# Nanobody mutations at a polar face of lumazine synthase

The site on 6,7-dimethyl-8-ribityllumazine synthase from Peronosporaceae is a largely helical surface, bordered by loops and strands, on which polar and charged side chains far outnumber hydrophobic ones. A binder must displace water from these groups and repay that cost through hydrogen bonds, salt bridges and close packing. All structures and binding effects described here come from computational prediction, and none from experiment.

Target sequence: MPGEIKQHALDALSSRKTDGKGLRVAIVHAKWNAEVVNSLVSAAKTELLRAGVAERDVVVADVSGAYELPYAASRLISSQKLDAVICVGTLIKGDTMHFEYICEAVSQGIMRVQLDTGVPVLFGVLTVLNEQQAKDRAGLSDKGHNHGTEWAQTAVEMARLREATLKGGCPMRPHEQLPYHSLTSCPFFTVSTWLHIATLGALGFVAASVAKKLA

Starting nanobody: QVQLQESGGGLVQAGGSLRLSCAKSGRTAKIVLMGWFRQAPGKEREFVAAIFWKGGSTNYADSVKGRFTILRDKGMNTAYLQMNSLEPEDTAVYYCAADIVLPGRTGIELFWGQGTQVTVSS

A model of the two together, with the target as the first chain:
Amino acid sequence: MPGEIKQHALDALSSRKTDGKGLRVAIVHAKWNAEVVNSLVSAAKTELLRAGVAERDVVVADVSGAYELPYAASRLISSQKLDAVICVGTLIKGDTMHFEYICEAVSQGIMRVQLDTGVPVLFGVLTVLNEQQAKDRAGLSDKGHNHGTEWAQTAVEMARLREATLKGGCPMRPHEQLPYHSLTSCPFFTVSTWLHIATLGALGFVAASVAKKLA
Amino acid sequence: QVQLQESGGGLVQAGGSLRLSCAKSGRTAKIVLMGWFRQAPGKEREFVAAIFWKGGSTNYADSVKGRFTILRDKGMNTAYLQMNSLEPEDTAVYYCAADIVLPGRTGIELFWGQGTQVTVSS
């Protein structure tokens, strides 16, 4: 079967899902509900380190509130090479008059950034009914665990999925399971396109720059 | 001022035990997490163990699970790393690390201890 090479890449993914070595991951977090958010961020960072992400490759940044998370994730992705972003925040019903609108906007904004950029963006935003629920999910009570750990584990898994599918996604491979084998369905599908990309790649390097707006 | 004061390192035979301690100074700064990293000669610094201050949950590197135990004494602002069944591969400089919220700040900041040598002879 022509998929044997693709199956080996997917099998290798299963063995690497927990291996964070060589990944660069950003954590961008809101300042609201700081006790909860700080605990979530600390847990996520610790789990990335345990998984093998180097300390220098864990980028931490803050923003005013959860509404700013999708924009910050988008800007961090476009300004440097990231393998995943974890957006961390806490929204408690009753903190604002428009709790449901903010939750919707943040949730959809984060999904859009992920799909538009091809970089995993984890929705690490608690959307809870009261403060105790937030504390329980942030490891601040006797009963709960810290969801930040799970978000970091997912970030590593998704970064490895992206890596595996990019490596196995040679633009000219005819047995990729695309609905149509068209040169237009592959980003590097024409001889002209390949020559143009190779020329630009050989001639230029655009240094990523990050506009650091720390609050 | 926040400082992390470490103690407890030294030389031990394989199979032996050591206990490291790390105490935070600074009364008003709040600990979110304390733990240890280690760095062997020629290697990158790697995570060892951490404990979350309020909830008490722990996280360990796979290489030390079952042999090392991290504990905290909230009253003394001190974490302990009990290292049992030590192996020559555990030889490294051990660094205490903490995520701390300084007074007047909203985010965590990472602080490091000075490092303590642990040498396990075969």

Residues are numbered sequentially along each chain, without an antibody numbering scheme. Mutations are always in the binder, and target residues are labelled as such. Each variant is compared with the parent sequence, the best design up to that point.

In the starting model, all three CDRs meet the helix that carries target E35 through R50. The framework also participates: binder F37, F47 and W112 pack against the target, while binder E44 and D62 form salt bridges with target R56 and R50, respectively.

## CDR2 and the loop positions around target E35 and N38

K54G removes a CDR2 lysine that forms a salt bridge with target E35 and packs against target L140. The mutation is computed to be unfavorable. The glycine only grazes target G139 and L140, and binder E44 loses its salt bridge to target R56. New hydrogen bonds, from the binder G55 backbone to target G139 and from binder W112 to target E55, apparently do not replace what the long, charged side chain supplies.

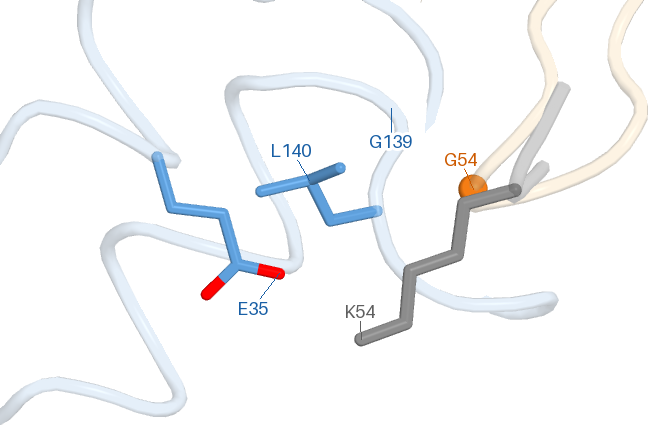
K54G beside target E35, G139 and L140, with the old side chain in gray, the new one in orange and target residues in blue. Each close-up shows one of several predicted models, with close polar atoms joined by dashes; the description keeps to bonds found in a majority of the models.

T106N alters a CDR3 residue that makes a backbone hydrogen bond to target N38. This variant is a much poorer predicted binder, with no reliable bound arrangement. Asparagine offers the same backbone groups, so the contacts do not explain the result.

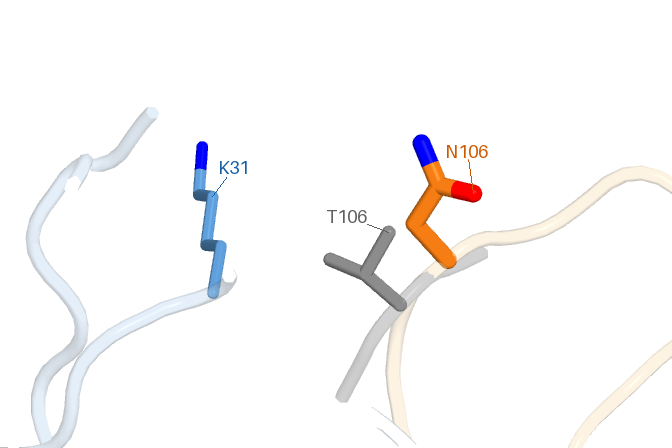
T106N near target K31, with the variant superimposed on the parent pose.

F52Y + K54N changes the CDR2 phenylalanine that packs against target S42 and A43, along with the lysine paired with target E35. The combination is predicted to be strongly deleterious, and its position on the target is uncertain. Loss of the positive charge may contribute, as with K54G, but the effect of the added tyrosine hydroxyl cannot be separated from it.

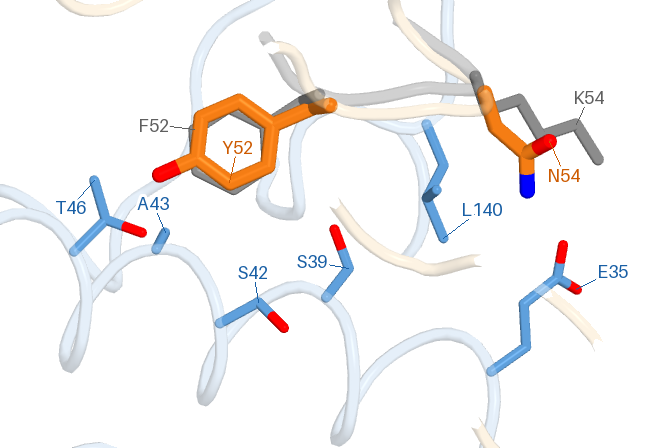
F52Y + K54N with target E35, S42, A43 and L140.

K30R + G107T combines a CDR1 position that has no consistent target contact with a CDR3 glycine that only brushes target N38. Together they are predicted to stabilize the complex, and the variant becomes the parent sequence. Binder R30 still has no steady partner, whereas T107 packs against target H29 and D62 on the neighboring strands. Binder L33 gains packing on target S42 as I108 loses it. The added surface at 107 is a plausible source of the gain, although neither mutation is tested alone.

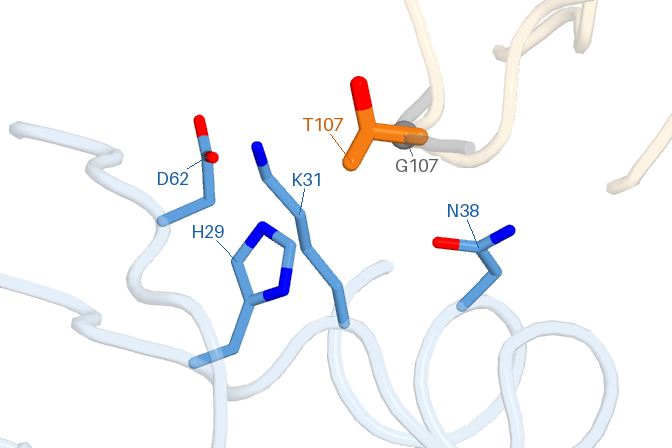
G107T with target H29, K31, N38 and D62.

T106N is next introduced into this parent, where the threonine still bonds through its backbone to target N38. It is again computed to be highly unfavorable, and no dependable complex emerges. The neighboring T107 does not make asparagine acceptable here, perhaps because the β-branched threonine at 106 helps set the shape of the loop.

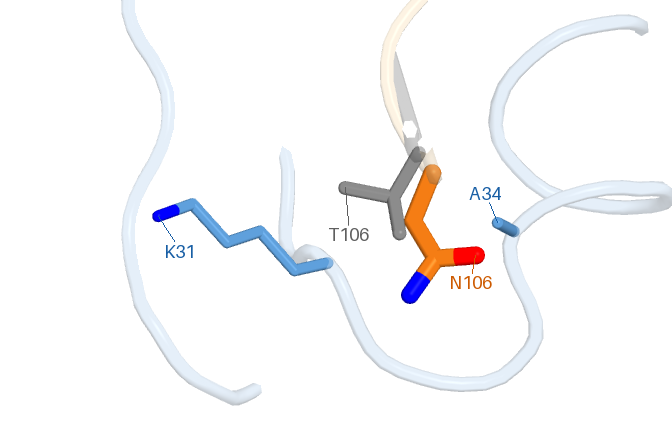
T106N near target K31 and A34.

## The helix around target S42, K45 and T46

L33E replaces a CDR1 leucine that packs against target S42 and T46. The mutation is predicted to be very harmful. The glutamate hydrogen bonds to both residues and still packs on target T46, but binder N59 loses its hydrogen bond to target E47 and its packing on target R50. Burying a carboxylate probably costs more in lost hydration than bonds to neutral hydroxyls return.

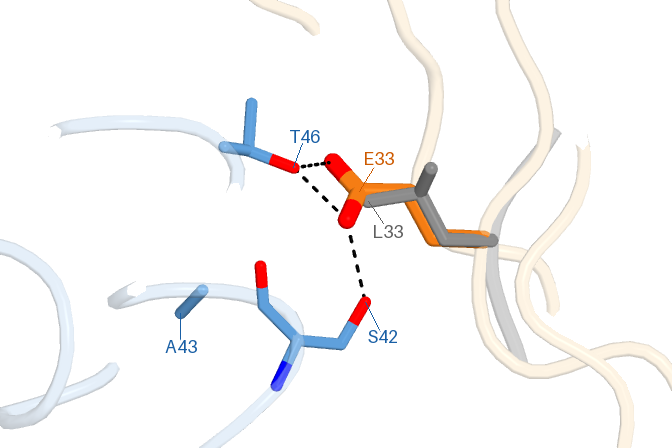
L33E with target S42, A43 and T46.

D99M replaces the CDR3 aspartate that hydrogen bonds to target S42 and forms a salt bridge with target K45. The change is predicted to destabilize the complex severely, leaving no trustworthy binding geometry. Methionine cannot reproduce either interaction. Unlike position 33, this position pairs its carboxylate with an opposite charge, which may be why an acid suits it.

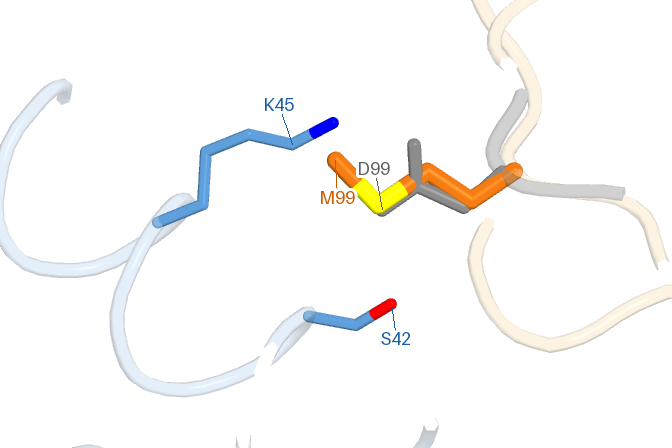
D99M near target S42 and K45, with the variant overlaid on the parent pose.

G55R + I108P changes a CDR2 glycine lying lightly against target G139 and a CDR3 isoleucine packed on target N38. The result is a far poorer predicted binder whose placement is unresolved. Arginine could crowd the target loop, and proline could distort CDR3. Either might account for the loss.

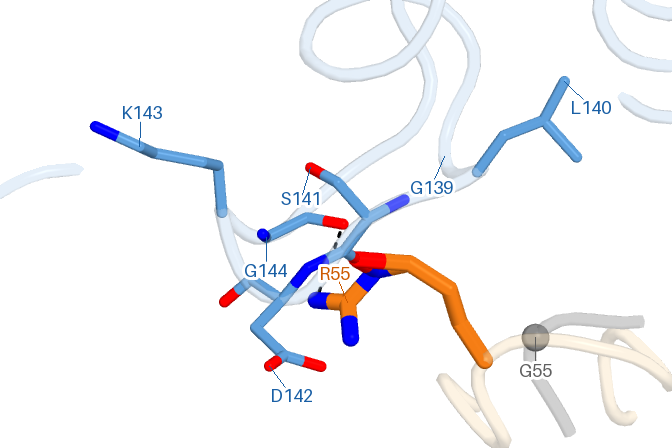
G55R beside the target loop from G139 to G144.

L33P + D99P alters both the leucine on target S42 and T46 and the aspartate that engages target S42 and K45. The pair is computed to be strongly unfavorable and yields no credible docking arrangement. Proline removes a backbone NH and restricts the chain at each position, and the salt bridge is no longer possible. Other substitutions at both positions fare badly alone, so both mutations may contribute.

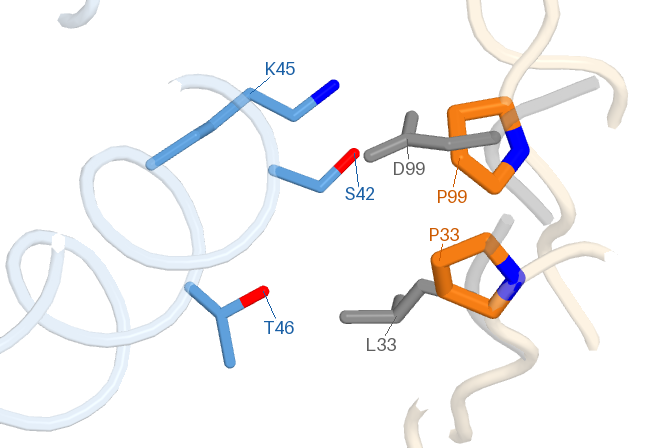
L33P + D99P near target S42, K45 and T46, with the variant superimposed on the parent pose.

F52A + L110R removes the ring packed against target S42 and A43 and replaces a CDR3 leucine in marginal contact with target K45 and E55. This combination is predicted to be highly deleterious. Binder A52 scarcely reaches target G139, and R110 hydrogen bonds to target T46 but sits close to the positive target K45. Binder K54 also approaches target K135, and the salt bridge from binder E44 to target R56 disappears. Charge repulsion and lost packing are both likely causes.

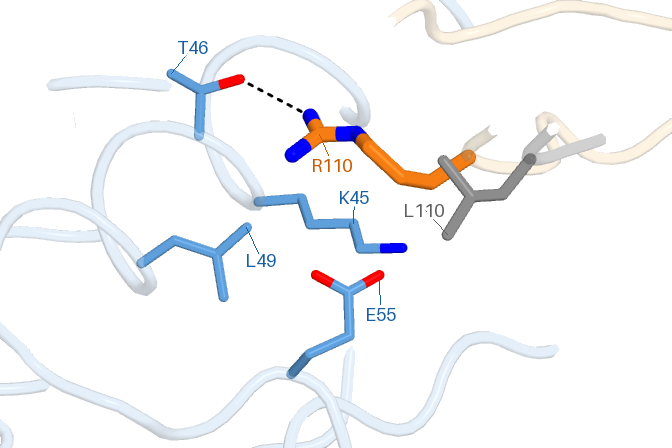
L110R with target K45, T46, L49 and E55.

## CDR2 between the helix and the target loop

K54Y + N59Y replaces the lysine that contacts target E35 and L140 and the asparagine that hydrogen bonds to target E47 and packs on target T46 and R50. The variant is a much poorer predicted binder, and the model cannot place it with confidence. The lysine's charge is lost again, and tyrosine may be too bulky for the space at 59, although their shares are unknown.

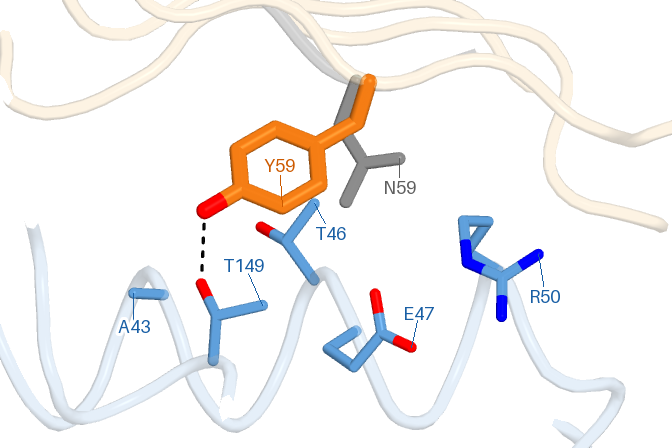
N59Y with target A43, T46, E47, R50 and T149.

F52Q + T106N changes the ring on target S42 and A43 together with the threonine whose backbone bonds to target N38. The pair is predicted to be beneficial and is carried into the parent sequence. Binder Q52 packs against and hydrogen bonds to target N146, N106 retains the backbone bond, and binder D99 and I108 gain packing on target S42.

Glutamine seems to have the reach and polarity to engage a different partner from phenylalanine. Because T106N alone is strongly unfavorable in both earlier backgrounds, F52Q may either outweigh its cost or change the pose enough to accommodate it. F52Q is not tested alone, so these explanations remain unresolved.

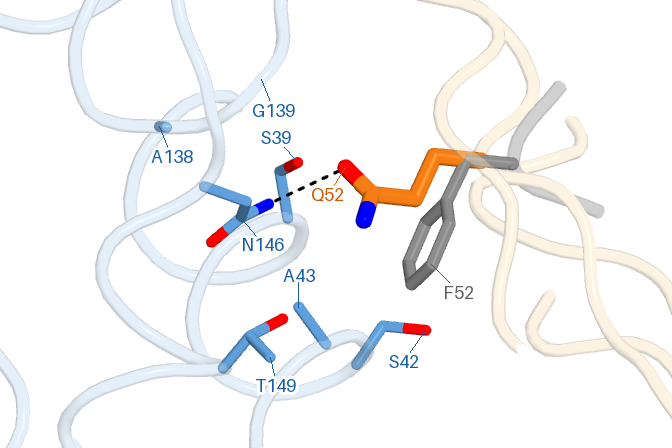
F52Q with target S42, A43, G139 and N146.

## CDR1 and CDR3 along the helix and adjacent strands

V32I + T107L enlarges a CDR1 valine packed on target N38 and the threonine that now rests against target H29, K31 and D62. These mutations are computed to be very unfavorable. Binder I32 only skims target N38, S39 and S42, while L107 keeps its packing on target D62 alone. Binder D99 and I108 also lose their packing on target S42. The larger side chains may hold the loops away from the surface, though neither can be singled out.

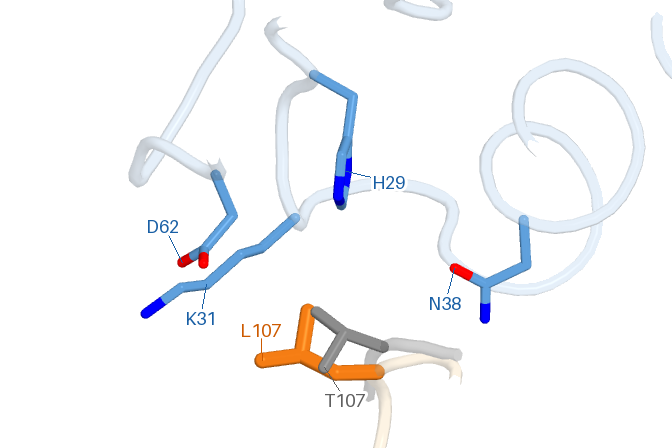
T107L with target H29, K31, N38 and D62.

L33R + T107G replaces the leucine on target S42 and removes the side chain that packs against target H29, K31 and D62. The variant is predicted to destabilize the complex greatly, and its binding mode is uncertain. Glycine at 107 gives a well-defined complex in the starting design, so suspicion falls on burying a large charged residue at 33. Lost threonine packing may add to the effect.

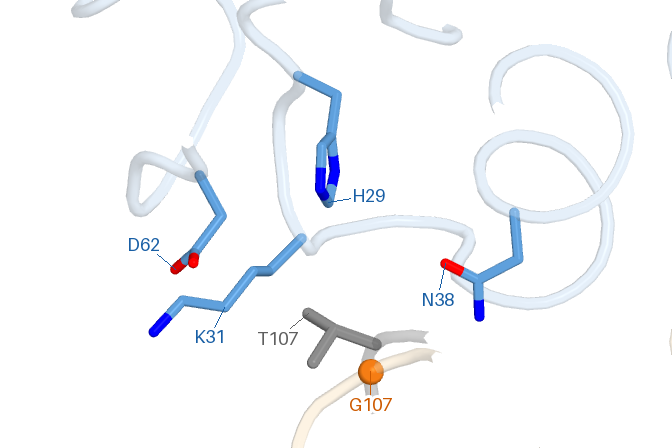
T107G near target H29, K31, N38 and D62, with the variant overlaid on the parent pose.

L110T changes the leucine that sits loosely beside target K45 and E55. The mutation is predicted to be helpful and joins the parent sequence. The threonine hydrogen bonds to target K45, although binder F47 loses packing on target L49 and binder N59 on target R50. A small neutral hydroxyl probably suits this lysine better than an underused hydrophobic group, and it avoids the like charge seen with R110.

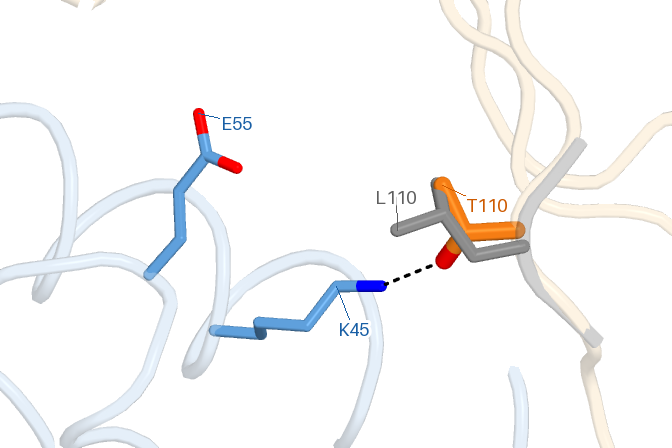
L110T with target K45 and E55.

V32S replaces a valine that by now only lightly contacts target N38, S39 and S42. The mutation is predicted to be strongly harmful. Serine adds a hydrogen bond to target S42, but packing is lost between binder Q52 and target N146, binder D99 and target S42, and binder T107 and target H29. Smaller rearrangements add packing at binder F47 and N106. Valine may help position the surrounding loops, a role that its sparse direct contacts would conceal.

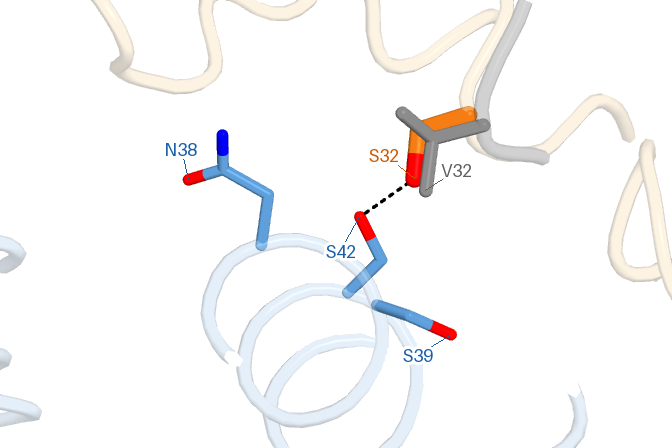
V32S with target N38, S39 and S42.

## Preferences of the site

The best design carries K30R + F52Q + T106N + G107T + L110T. It is a far better predicted binder than the starting nanobody, and its interface is modelled with confidence.

Final nanobody: QVQLQESGGGLVQAGGSLRLSCAKSGRTARIVLMGWFRQAPGKEREFVAAIQWKGGSTNYADSVKGRFTILRDKGMNTAYLQMNSLEPEDTAVYYCAADIVLPGRNTIETFWGQGTQVTVSS

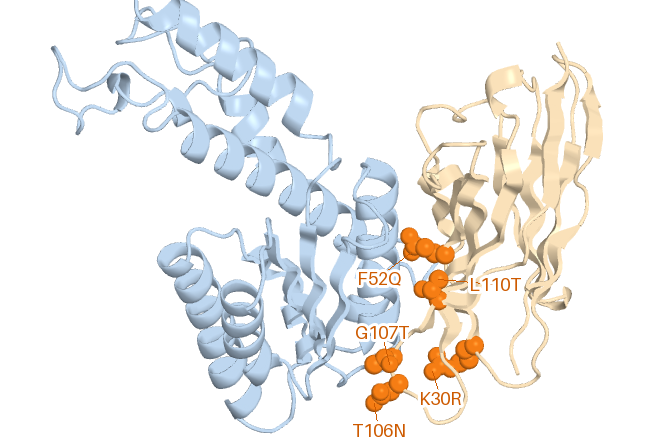
The final complex, with the target in pale blue, the binder in pale orange and side chains that differ from the start as orange spheres.

The predictions favor charged side chains where they meet an opposite charge: binder K54 at target E35 and binder D99 at target K45. In the final model, framework E44, R45 and D62 likewise pair with target R56, E55 and R50, respectively, while binder F37, F47 and W112 supply aromatic packing. These framework positions are not varied.

Neutral polar side chains suit several surrounding positions. Binder T110 bonds to target K45 and has the support of a single mutation. Binder Q52 at target N146, and T107 against target H29, K31 and D62, are favored as parts of pairs, and N106 is favored only alongside Q52. The best design also keeps binder N59 bonded to target E47, G55 against the backbone of target G139, and aliphatic side chains at V32, L33 and I108 near target N38 and S42.

The predictions argue against a charge at binder position 33, a positive residue facing target K45, and removal of the charges at 54 or 99. Variants with prolines at 33, 99 or 108, or with added bulk at 32, 55, 59 or 107 beyond the final residues, also fare poorly, though only combinations are tested. A new hydrogen bond is not sufficient: L33E and V32S both gain one to target S42, yet both disturb other contacts and are computed to be strongly unfavorable.